# Mutating a minibinder against a Capsicum PLAT domain-containing protein

The target is a PLAT domain-containing protein from Capsicum.

Target sequence: MGVAQVNQFWFHLMFILLSASISSISGDETNNCIYTAYVRTGPFDEDATDSKITLTLYDASGHGIRINNLVTWGGLMGKGYNYFERENLDMFSGKGPCLNGTICKMVLASDGTGRNHEWFCNYVEVTSTGAHKRCSQQLFTVDQWLSTNRSPYQLSATRNNCRRMSDEQQPLYDSESNHVVDVI

Starting binder: MKKFRFAVPGGELFLNDPSEEDVDKLLDILQGKYKTFEEALKEFDEIFEDEEDEEELEEKKEILKKRYEKK

This is the structural model for those sequences.
């Protein structure tokens, strides 16, 4: 990188940063949607978890929302309620940016922490509603342990029902940072 | 007309063409972020002041009240 190219890069970077600053002043989200999630814990002994559960949702274009902690983001069962207990149907609602299309892919993950950290999830059912969208509803059958000690020995489950998904990297909204982050 | 759907124990609530403030308040109500039932009910009544189905609304208020009772 020569001195002349550093100067041009700096000016272009300044221009890009100025544009990004203008776009980000008011939280550059196109629309707000309400997402709901229904999560069924399985019927097995010791299948409950105290772990942090993350749910990430994508549309076919690859735009996504990552809900880093379902309970703190939108738990609806009340203070003192034990989420993800055996046979629970747990309900969550929260706000996030609208995706460009129907949710068709999900990543469900446990951080594997806590005294009870092995979890069997039967399903996750999600809906989204917003100003310009009809209610969208998708069921993701999971029927899997999220555990390092139970087959398939994975702390995550991915369910991809998208007909075709873009290879292009797309922005991912992160519920902890409350803004879009780079996708790795 | 756009409907925003909110899950609640025992069913669902809808807001038709709500303000962003009303959406935020309803989420706070449903997530139990108000200190007392009376505070939550006041905000709930303001959000749904034009609701015509009073029987359904009273059912939802009872669910809200139970969240403030000892388990």
């Amino acid at each position: 990188m020569g001195v002349a190219q550093v100067n041009q890069f700096w000016f272009h970077l300044m221009f890009i940063l100025l544009s990004a600053s203008i776009s980000s002043i008011s939280g550059d989200e196109t629309n707000n949607c309400i997402y709901t999630a229904y999560v069924r814990t399985g019927p097995f002994d010791e299948d409950a978890t105290d772990s942090k559960i993350t749910l990430t949702l994508y549309d076919a274009s690859g735009h996504g929302i990552r809900i880093n902690n379902l309970v703190t983001w939108g738990g609806l069962m009340g203070k003192g309620y034990n989420y993800f207990e055996r046979e629970n149907l747990d309900m969550f609602s929260g706000k996030g940016p609208c995706l460009n299309g129907t949710i068709c892919k999900m990543v469900l993950a446990s951080d594997g922490t806590g005294r009870n950290h092995e979890w069997f999830c039967n399903y996750v059912e999600v809906t989204s509603t917003g100003a310009h969208k009809r209610c969208s509803q998708q069921l993701f059958t999971v029927d899997q342990w999220l555990s390092t000690n139970r087959s398939p020995y994975q702390l995550s489950a991915t369910r991809n029902n998208c007909r075709r998904m873009s290879d292009e990297q797309q922005p991912l909204y992160d519920s902890e940072s409350n803004h879009v982050v780079d996708v790795i | 007309m756009k409907k925003f759907r909110f899950a609640v124990p025992g069913g669902e609530l809808f807001l038709n063409d709500p303000s962003e403030e009303d959406v935020d308040k309803l989420l706070d109500i449903l997530q139990g972020k108000y200190k007392t039932f009376e505070e939550a009910l006041k905000e709930f009544d303001e959000i749904f002041e034009d609701e015509e189905d009073e029987e359904e609304l009273e059912e939802k208020k009872e669910i809200l009240k139970k969240r403030y009772e000892k388990k």

All structures and binding effects described here are computed predictions, not experimental measurements.

## Leu27Asn

Problem: What does Leu27Asn, in the binder's first helix, do to the starting baseline?

Solution: Predicted affinity falls sharply. Leu27 rests against target Ser93, Gly94 and Lys95, and with asparagine the binder cannot be placed reliably. This stretch of target strand probably needs nonpolar cover, which a polar amide supplies poorly. Leu27 stays.

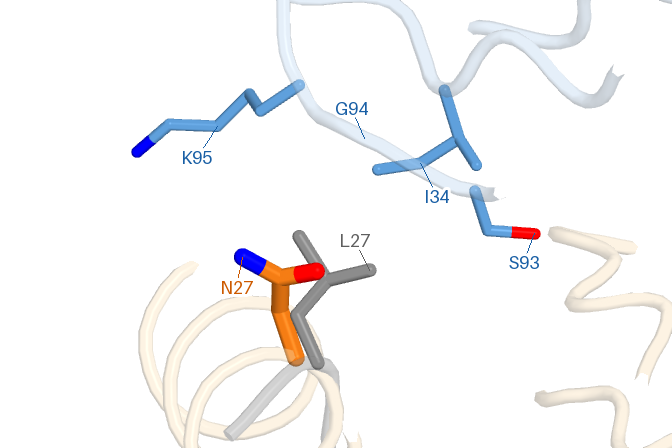
Leu27Asn overlaid on the baseline pose, with the old side chain gray, the new one orange, and target Ile34, Ser93, Gly94 and Lys95 blue. Throughout, dashed lines are the polar contacts of just the one model drawn; the discussion ignores those that don't recur across predictions.

## Arg5Ala

Problem: How does Arg5Ala, in the binder's first strand, fare?

Solution: The modelled interaction gets weaker. Arg5 hydrogen-bonds to target Tyr38 and Thr127. Alanine's methyl group cannot do this, which may be why the binding position becomes uncertain. The baseline keeps Arg5.

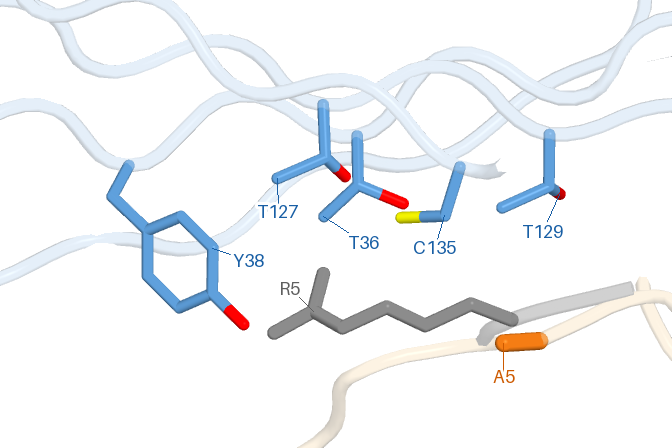
Arg5Ala with target Thr36, Tyr38, Thr127, Thr129 and Cys135.

## Phe6Met and Glu20Gln

Problem: What follows from pairing Phe6Met in the binder's first strand with Glu20Gln in its first helix?

Solution: This design is a better predicted binder and becomes the baseline. Met6 touches target Ile34, as phenylalanine did. Position 20 trades a salt bridge with target Lys95 for contact with target Asn32. Elsewhere, binder Pro9 gains contact with target Leu76, while binder Lys2 leaves target Ala131 and binder Arg5 loses its backbone hydrogen bond to target Thr129. This design alone cannot separate the two mutations' effects.

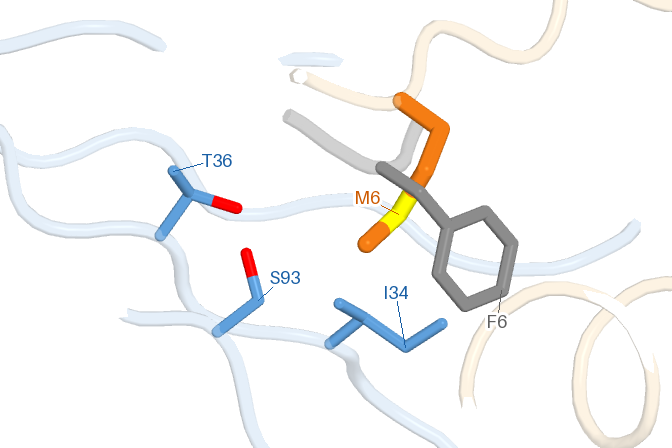
Phe6Met with target Ile34, Thr36 and Ser93.

## Pro9Arg and Gln31Met

Problem: What happens with Pro9Arg in a binder loop and Gln31Met in the first helix?

Solution: The modelled interface deteriorates badly, and neither mutation is kept. In the baseline, Pro9 lies against target Leu76 and Gln31 hydrogen-bonds to the backbone of target Ser93. The variant finds no dependable placement. Arginine brings charge to a nonpolar contact and methionine lacks glutamine's amide, so either could be responsible.

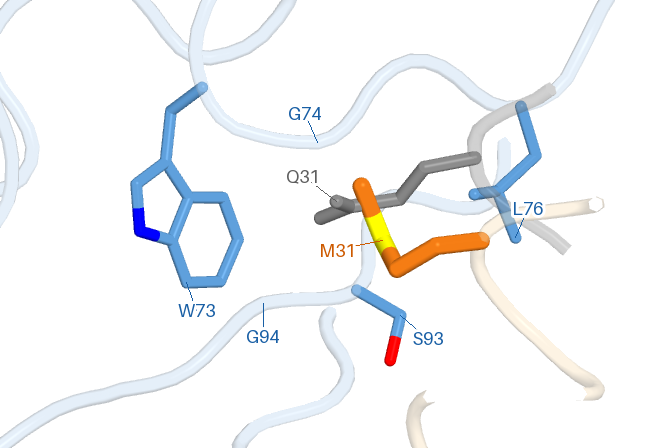
Gln31Met with target Trp73, Gly74, Leu76, Ser93 and Gly94.

## Lys71Arg

Problem: What is the effect of Lys71Arg at the binder's C-terminus?

Solution: Predicted affinity falls, so Lys71 stays. Both side chains are positive, and neither makes lasting contact with the target. The binder shifts position, but the contacts do not explain the loss.

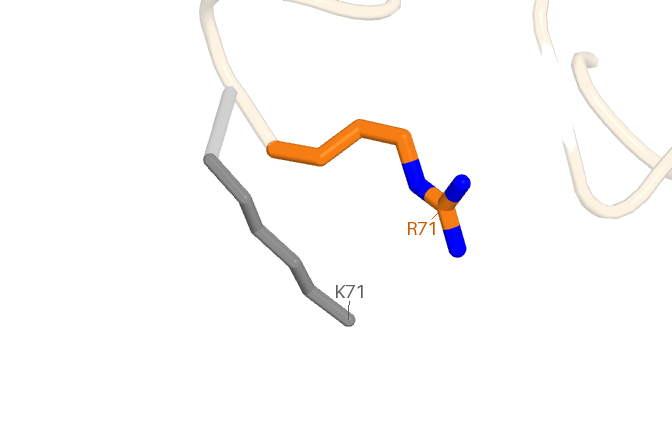
Lys71Arg, with the baseline overlaid on the new pose and no target residue near enough to draw.

## Gln20Glu

Problem: What if Gln20Glu restores the binder's original helix residue while Met6 remains?

Solution: The result is a poorer predicted binder, and Gln20 is retained. Glutamine simply touches target Asn32, whereas glutamate hydrogen-bonds to it and regains the salt bridge with target Lys95. Stripping water from the charged group may cost more than these bonds repay. With Met6 present, the comparison isolates an advantage for glutamine.

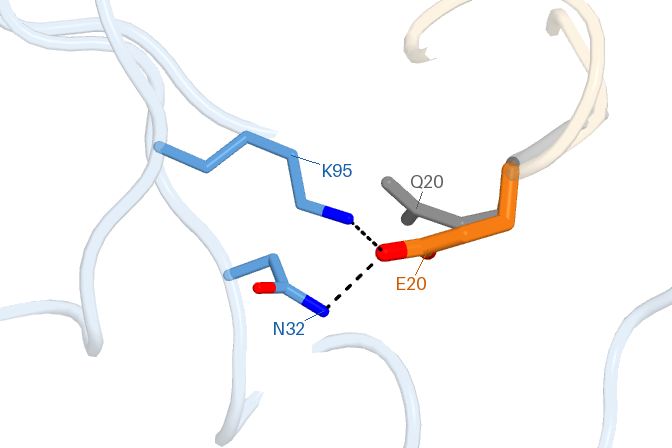
Gln20Glu with target Asn32 and Lys95, the baseline overlaid on the new pose.

## Gln31Tyr

Problem: How does the binder respond to Gln31Tyr in its first helix?

Solution: The modelled interaction gets much weaker, and the baseline stands. Gln31 hydrogen-bonds to the backbone of target Ser93; with tyrosine, no clear binding arrangement emerges. Tyrosine can form hydrogen bonds too, but its bulky, rigid ring probably cannot reproduce the amide's fit.

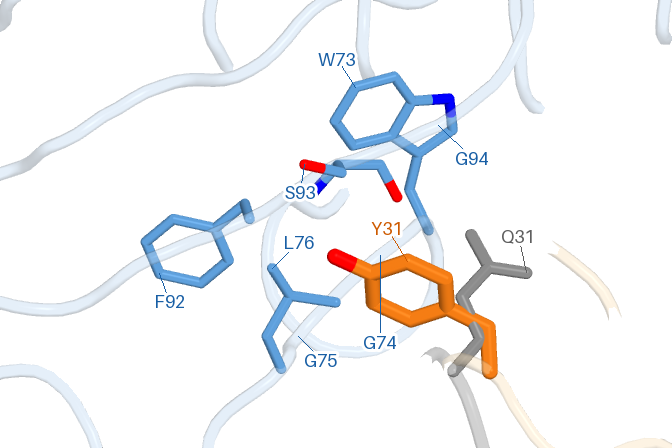
Gln31Tyr overlaid on the baseline pose, with target residues including Trp73, Leu76, Phe92 and Ser93.

## Asp17Asn and Gln31Arg

Problem: What comes of combining Asp17Asn in a binder loop with Gln31Arg in the first helix?

Solution: Predicted affinity falls steeply, and both mutations are dropped. In the baseline, Asp17 hydrogen-bonds to target His132 and Gln31 to the backbone of target Ser93; the variant's placement is unresolved. Either mutation could contribute, although losses in designs carrying methionine, tyrosine and arginine at position 31 suggest that glutamine's size and amide suit this site.

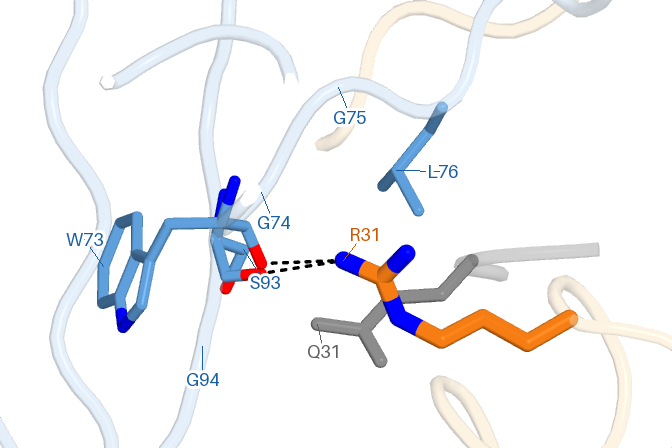
Gln31Arg with target residues including Trp73, Gly74, Leu76 and Ser93.

## Phe4Met

Problem: What does Phe4Met do in the binder's first strand?

Solution: The modelled interface improves, and Met4 joins the baseline. Both side chains nestle against target Ile34, Thr129 and Gly130, so the contact partners do not explain the gain. Flexible methionine may follow this surface more comfortably than a flat ring.

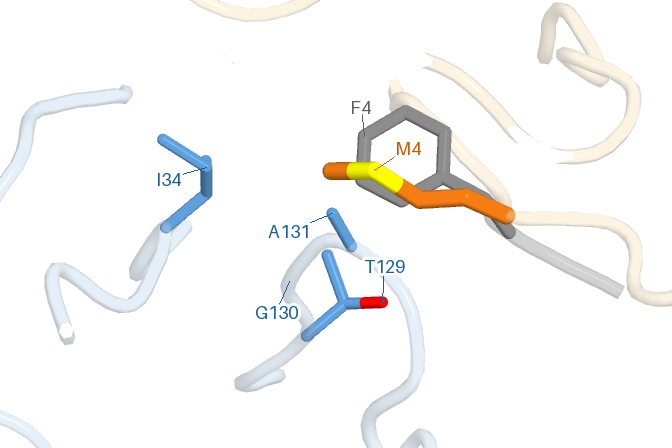
Phe4Met with target Ile34, Thr129, Gly130 and Ala131.

## Gln20Met

Problem: How does Gln20Met, in the binder's first helix, compare with the baseline?

Solution: It is a far poorer predicted binder, so Gln20 stays. Glutamine only grazes target Asn32 and Ala131 here, yet methionine leaves the binding geometry in doubt. Together with the glutamate result, this suggests a preference for a polar but uncharged side chain.

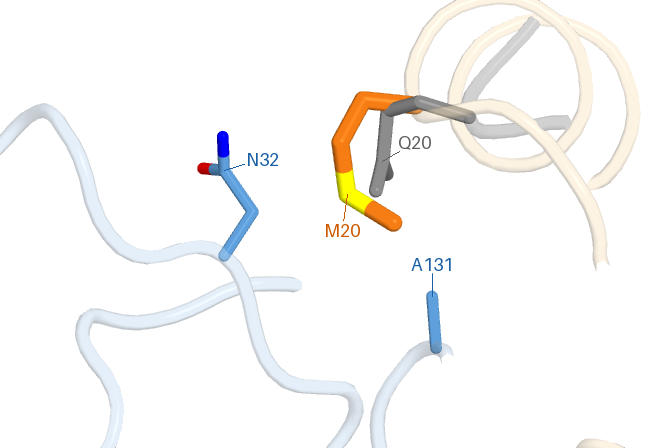
Gln20Met with target Asn32 and Ala131.

## Pro9Gly and Gln20Asp

Problem: What happens when the binder takes Pro9Gly in a loop and Gln20Asp in its first helix?

Solution: The modelled interaction becomes far weaker, and neither is carried forward. Baseline Pro9 sits against target Leu76, Met77 and Met91, while Gln20 brushes target Asn32 and Ala131. The variant has no trustworthy docked position. Glycine removes a nonpolar ring and loosens the backbone, and aspartate reintroduces negative charge; either or both may matter.

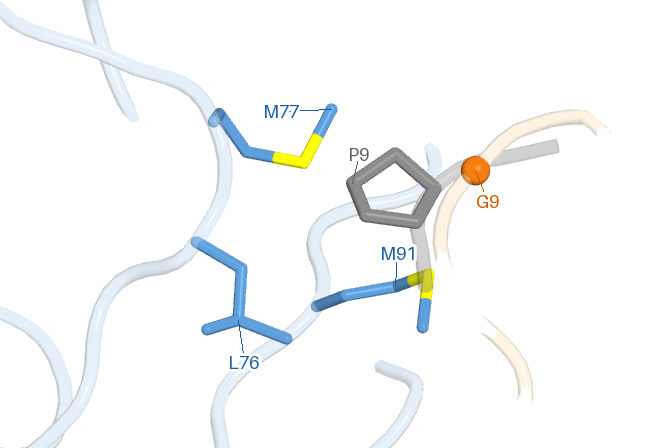
Pro9Gly overlaid on the baseline pose, with target Leu76, Met77 and Met91.

## Arg67Gln

Problem: What is the effect of Arg67Gln in the binder's third helix?

Solution: Predicted affinity rises, making this design the baseline. Glutamine keeps arginine's hydrogen bond to the backbone of target Leu76 and adds contact with target Met77 and Gly78. The shorter, neutral side chain seems to fit this loop more snugly. Elsewhere, binder Arg5 recovers its backbone hydrogen bond to target Thr129 and touches target Cys135, binder Ala7 meets target Tyr38, and binder Met4 leaves target Ile34.

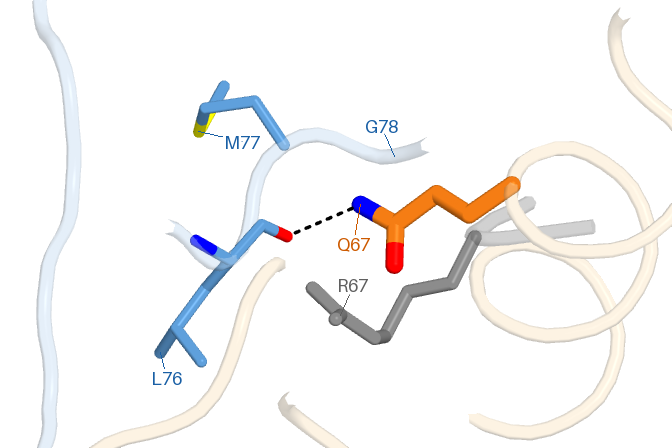
Arg67Gln with target Leu76, Met77 and Gly78, the baseline overlaid on the new pose.

## Pro18Gln and Lys35Arg

Problem: How do the binder loop mutations Pro18Gln and Lys35Arg fare together?

Solution: The modelled interface deteriorates markedly, so both are discarded. Pro18 skims target Ala131 and His132, and Lys35 skims target Lys79; neither replacement holds a contact. The binder shifts: its Arg5 loses the bond to target Thr129 and contact with target Cys135, its Pro9 trades target Met91 for Met77, and its Ala7 picks up target Met91. Proline may have braced its loop, but neither mutation is tested alone.

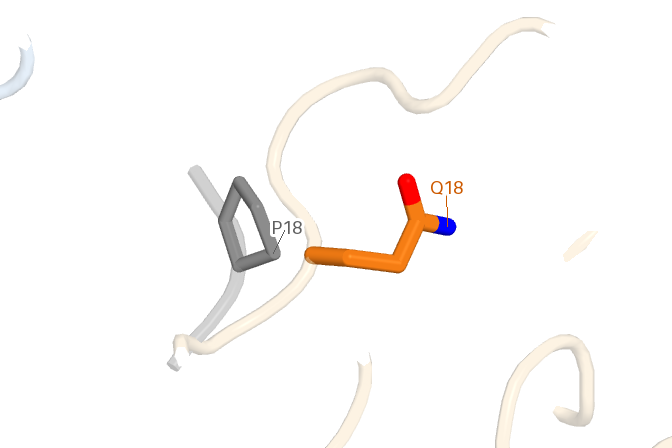
Pro18Gln, with the baseline overlaid on the new pose and no target residue near enough to draw.

## Leu30Trp

Problem: What does Leu30Trp do in the binder's first helix?

Solution: This design is a much poorer predicted binder, and Leu30 remains. Leucine lightly touches target Leu76, and tryptophan, despite its size, only brushes target Gly75 and Leu76. Binder Met4 regains target Ile34, but binder Arg5 loses its backbone bond to target Thr129 and binder Gln20 leaves target Asn32. The extra bulk may disturb the wider fit.

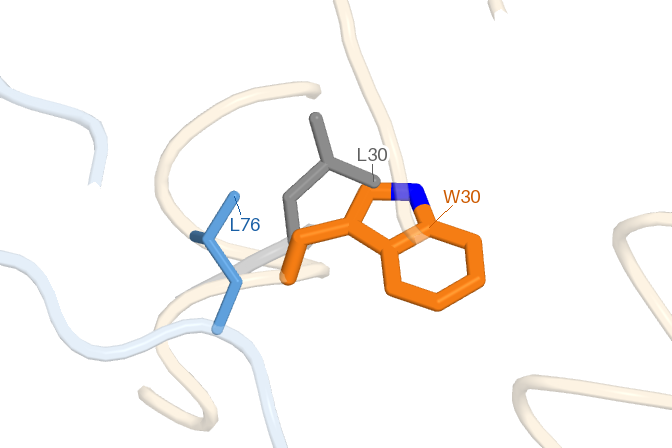
Leu30Trp with target Leu76.

## Met4Ser

Problem: What follows from Met4Ser in the binder's first strand?

Solution: Predicted affinity falls a long way, so Met4 is kept. Methionine lies on target Thr129 and Gly130, whereas serine hydrogen-bonds to the backbone of target Lys133. The binder moves, its Pro18 and Gln20 gaining hydrogen bonds to the backbones of target His132 and Asn32, respectively. Meanwhile, binder Pro9 leaves target Leu76 and binder Gln67 leaves target Met77 and Gly78. The new bonds apparently cannot replace the lost packing.

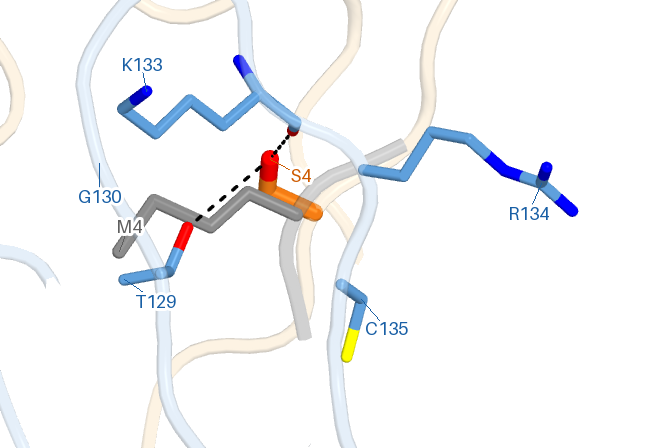
Met4Ser with target Thr129, Gly130, Lys133, Arg134 and Cys135, the baseline overlaid on the new pose.

## What the target wants from a binder

The best design carries Phe4Met, Phe6Met, Glu20Gln and Arg67Gln. It is a far better predicted binder than the start, with a confidently modelled interface.

Final binder: MKKMRMAVPGGELFLNDPSQEDVDKLLDILQGKYKTFEEALKEFDEIFEDEEDEEELEEKKEILKKQYEKK

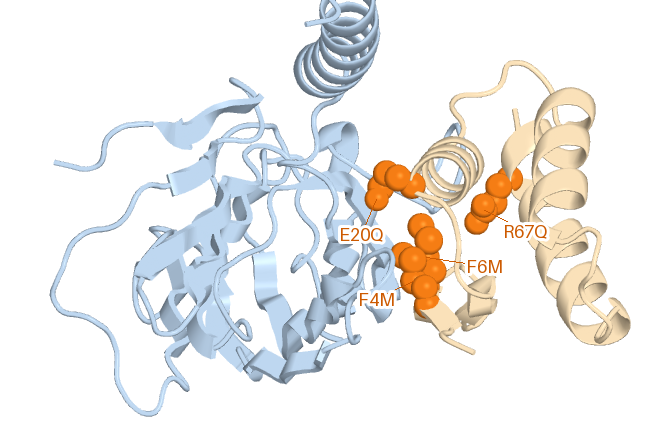
The final complex, with the target pale blue, the binder pale orange, and side chains that differ from the start as orange spheres.

Along the binder's first strand, the predictions favor flexible, nonpolar Met4 against target Thr129 and Gly130, and long Arg5 beside target Thr129 and Cys135. Small Ala7, never varied, meets target Thr36 and Tyr38, and the ring of Pro9 in the following loop covers target Leu76 and Met91.

In the binder's helices, they favor nonpolar Leu27 over target Ser93 to Lys95, and neutral amides elsewhere: Gln20 by target Asn32, Gln31 at the backbone of target Ser93, and Gln67 at the backbone of target Leu76. Binder Val23 touches target Ile34 and binder Asp24 forms a salt bridge with target Lys95, though neither is tested.

The predictions argue against small polar replacements at binder positions 4 and 27, trimming Arg5, negative charge or methionine at 20, and large aromatic rings at 30 and 31. Designs that replace Pro9 or Pro18 also fare poorly, though each carries a second mutation. Added hydrogen bonds or salt bridges do not by themselves ensure higher predicted affinity.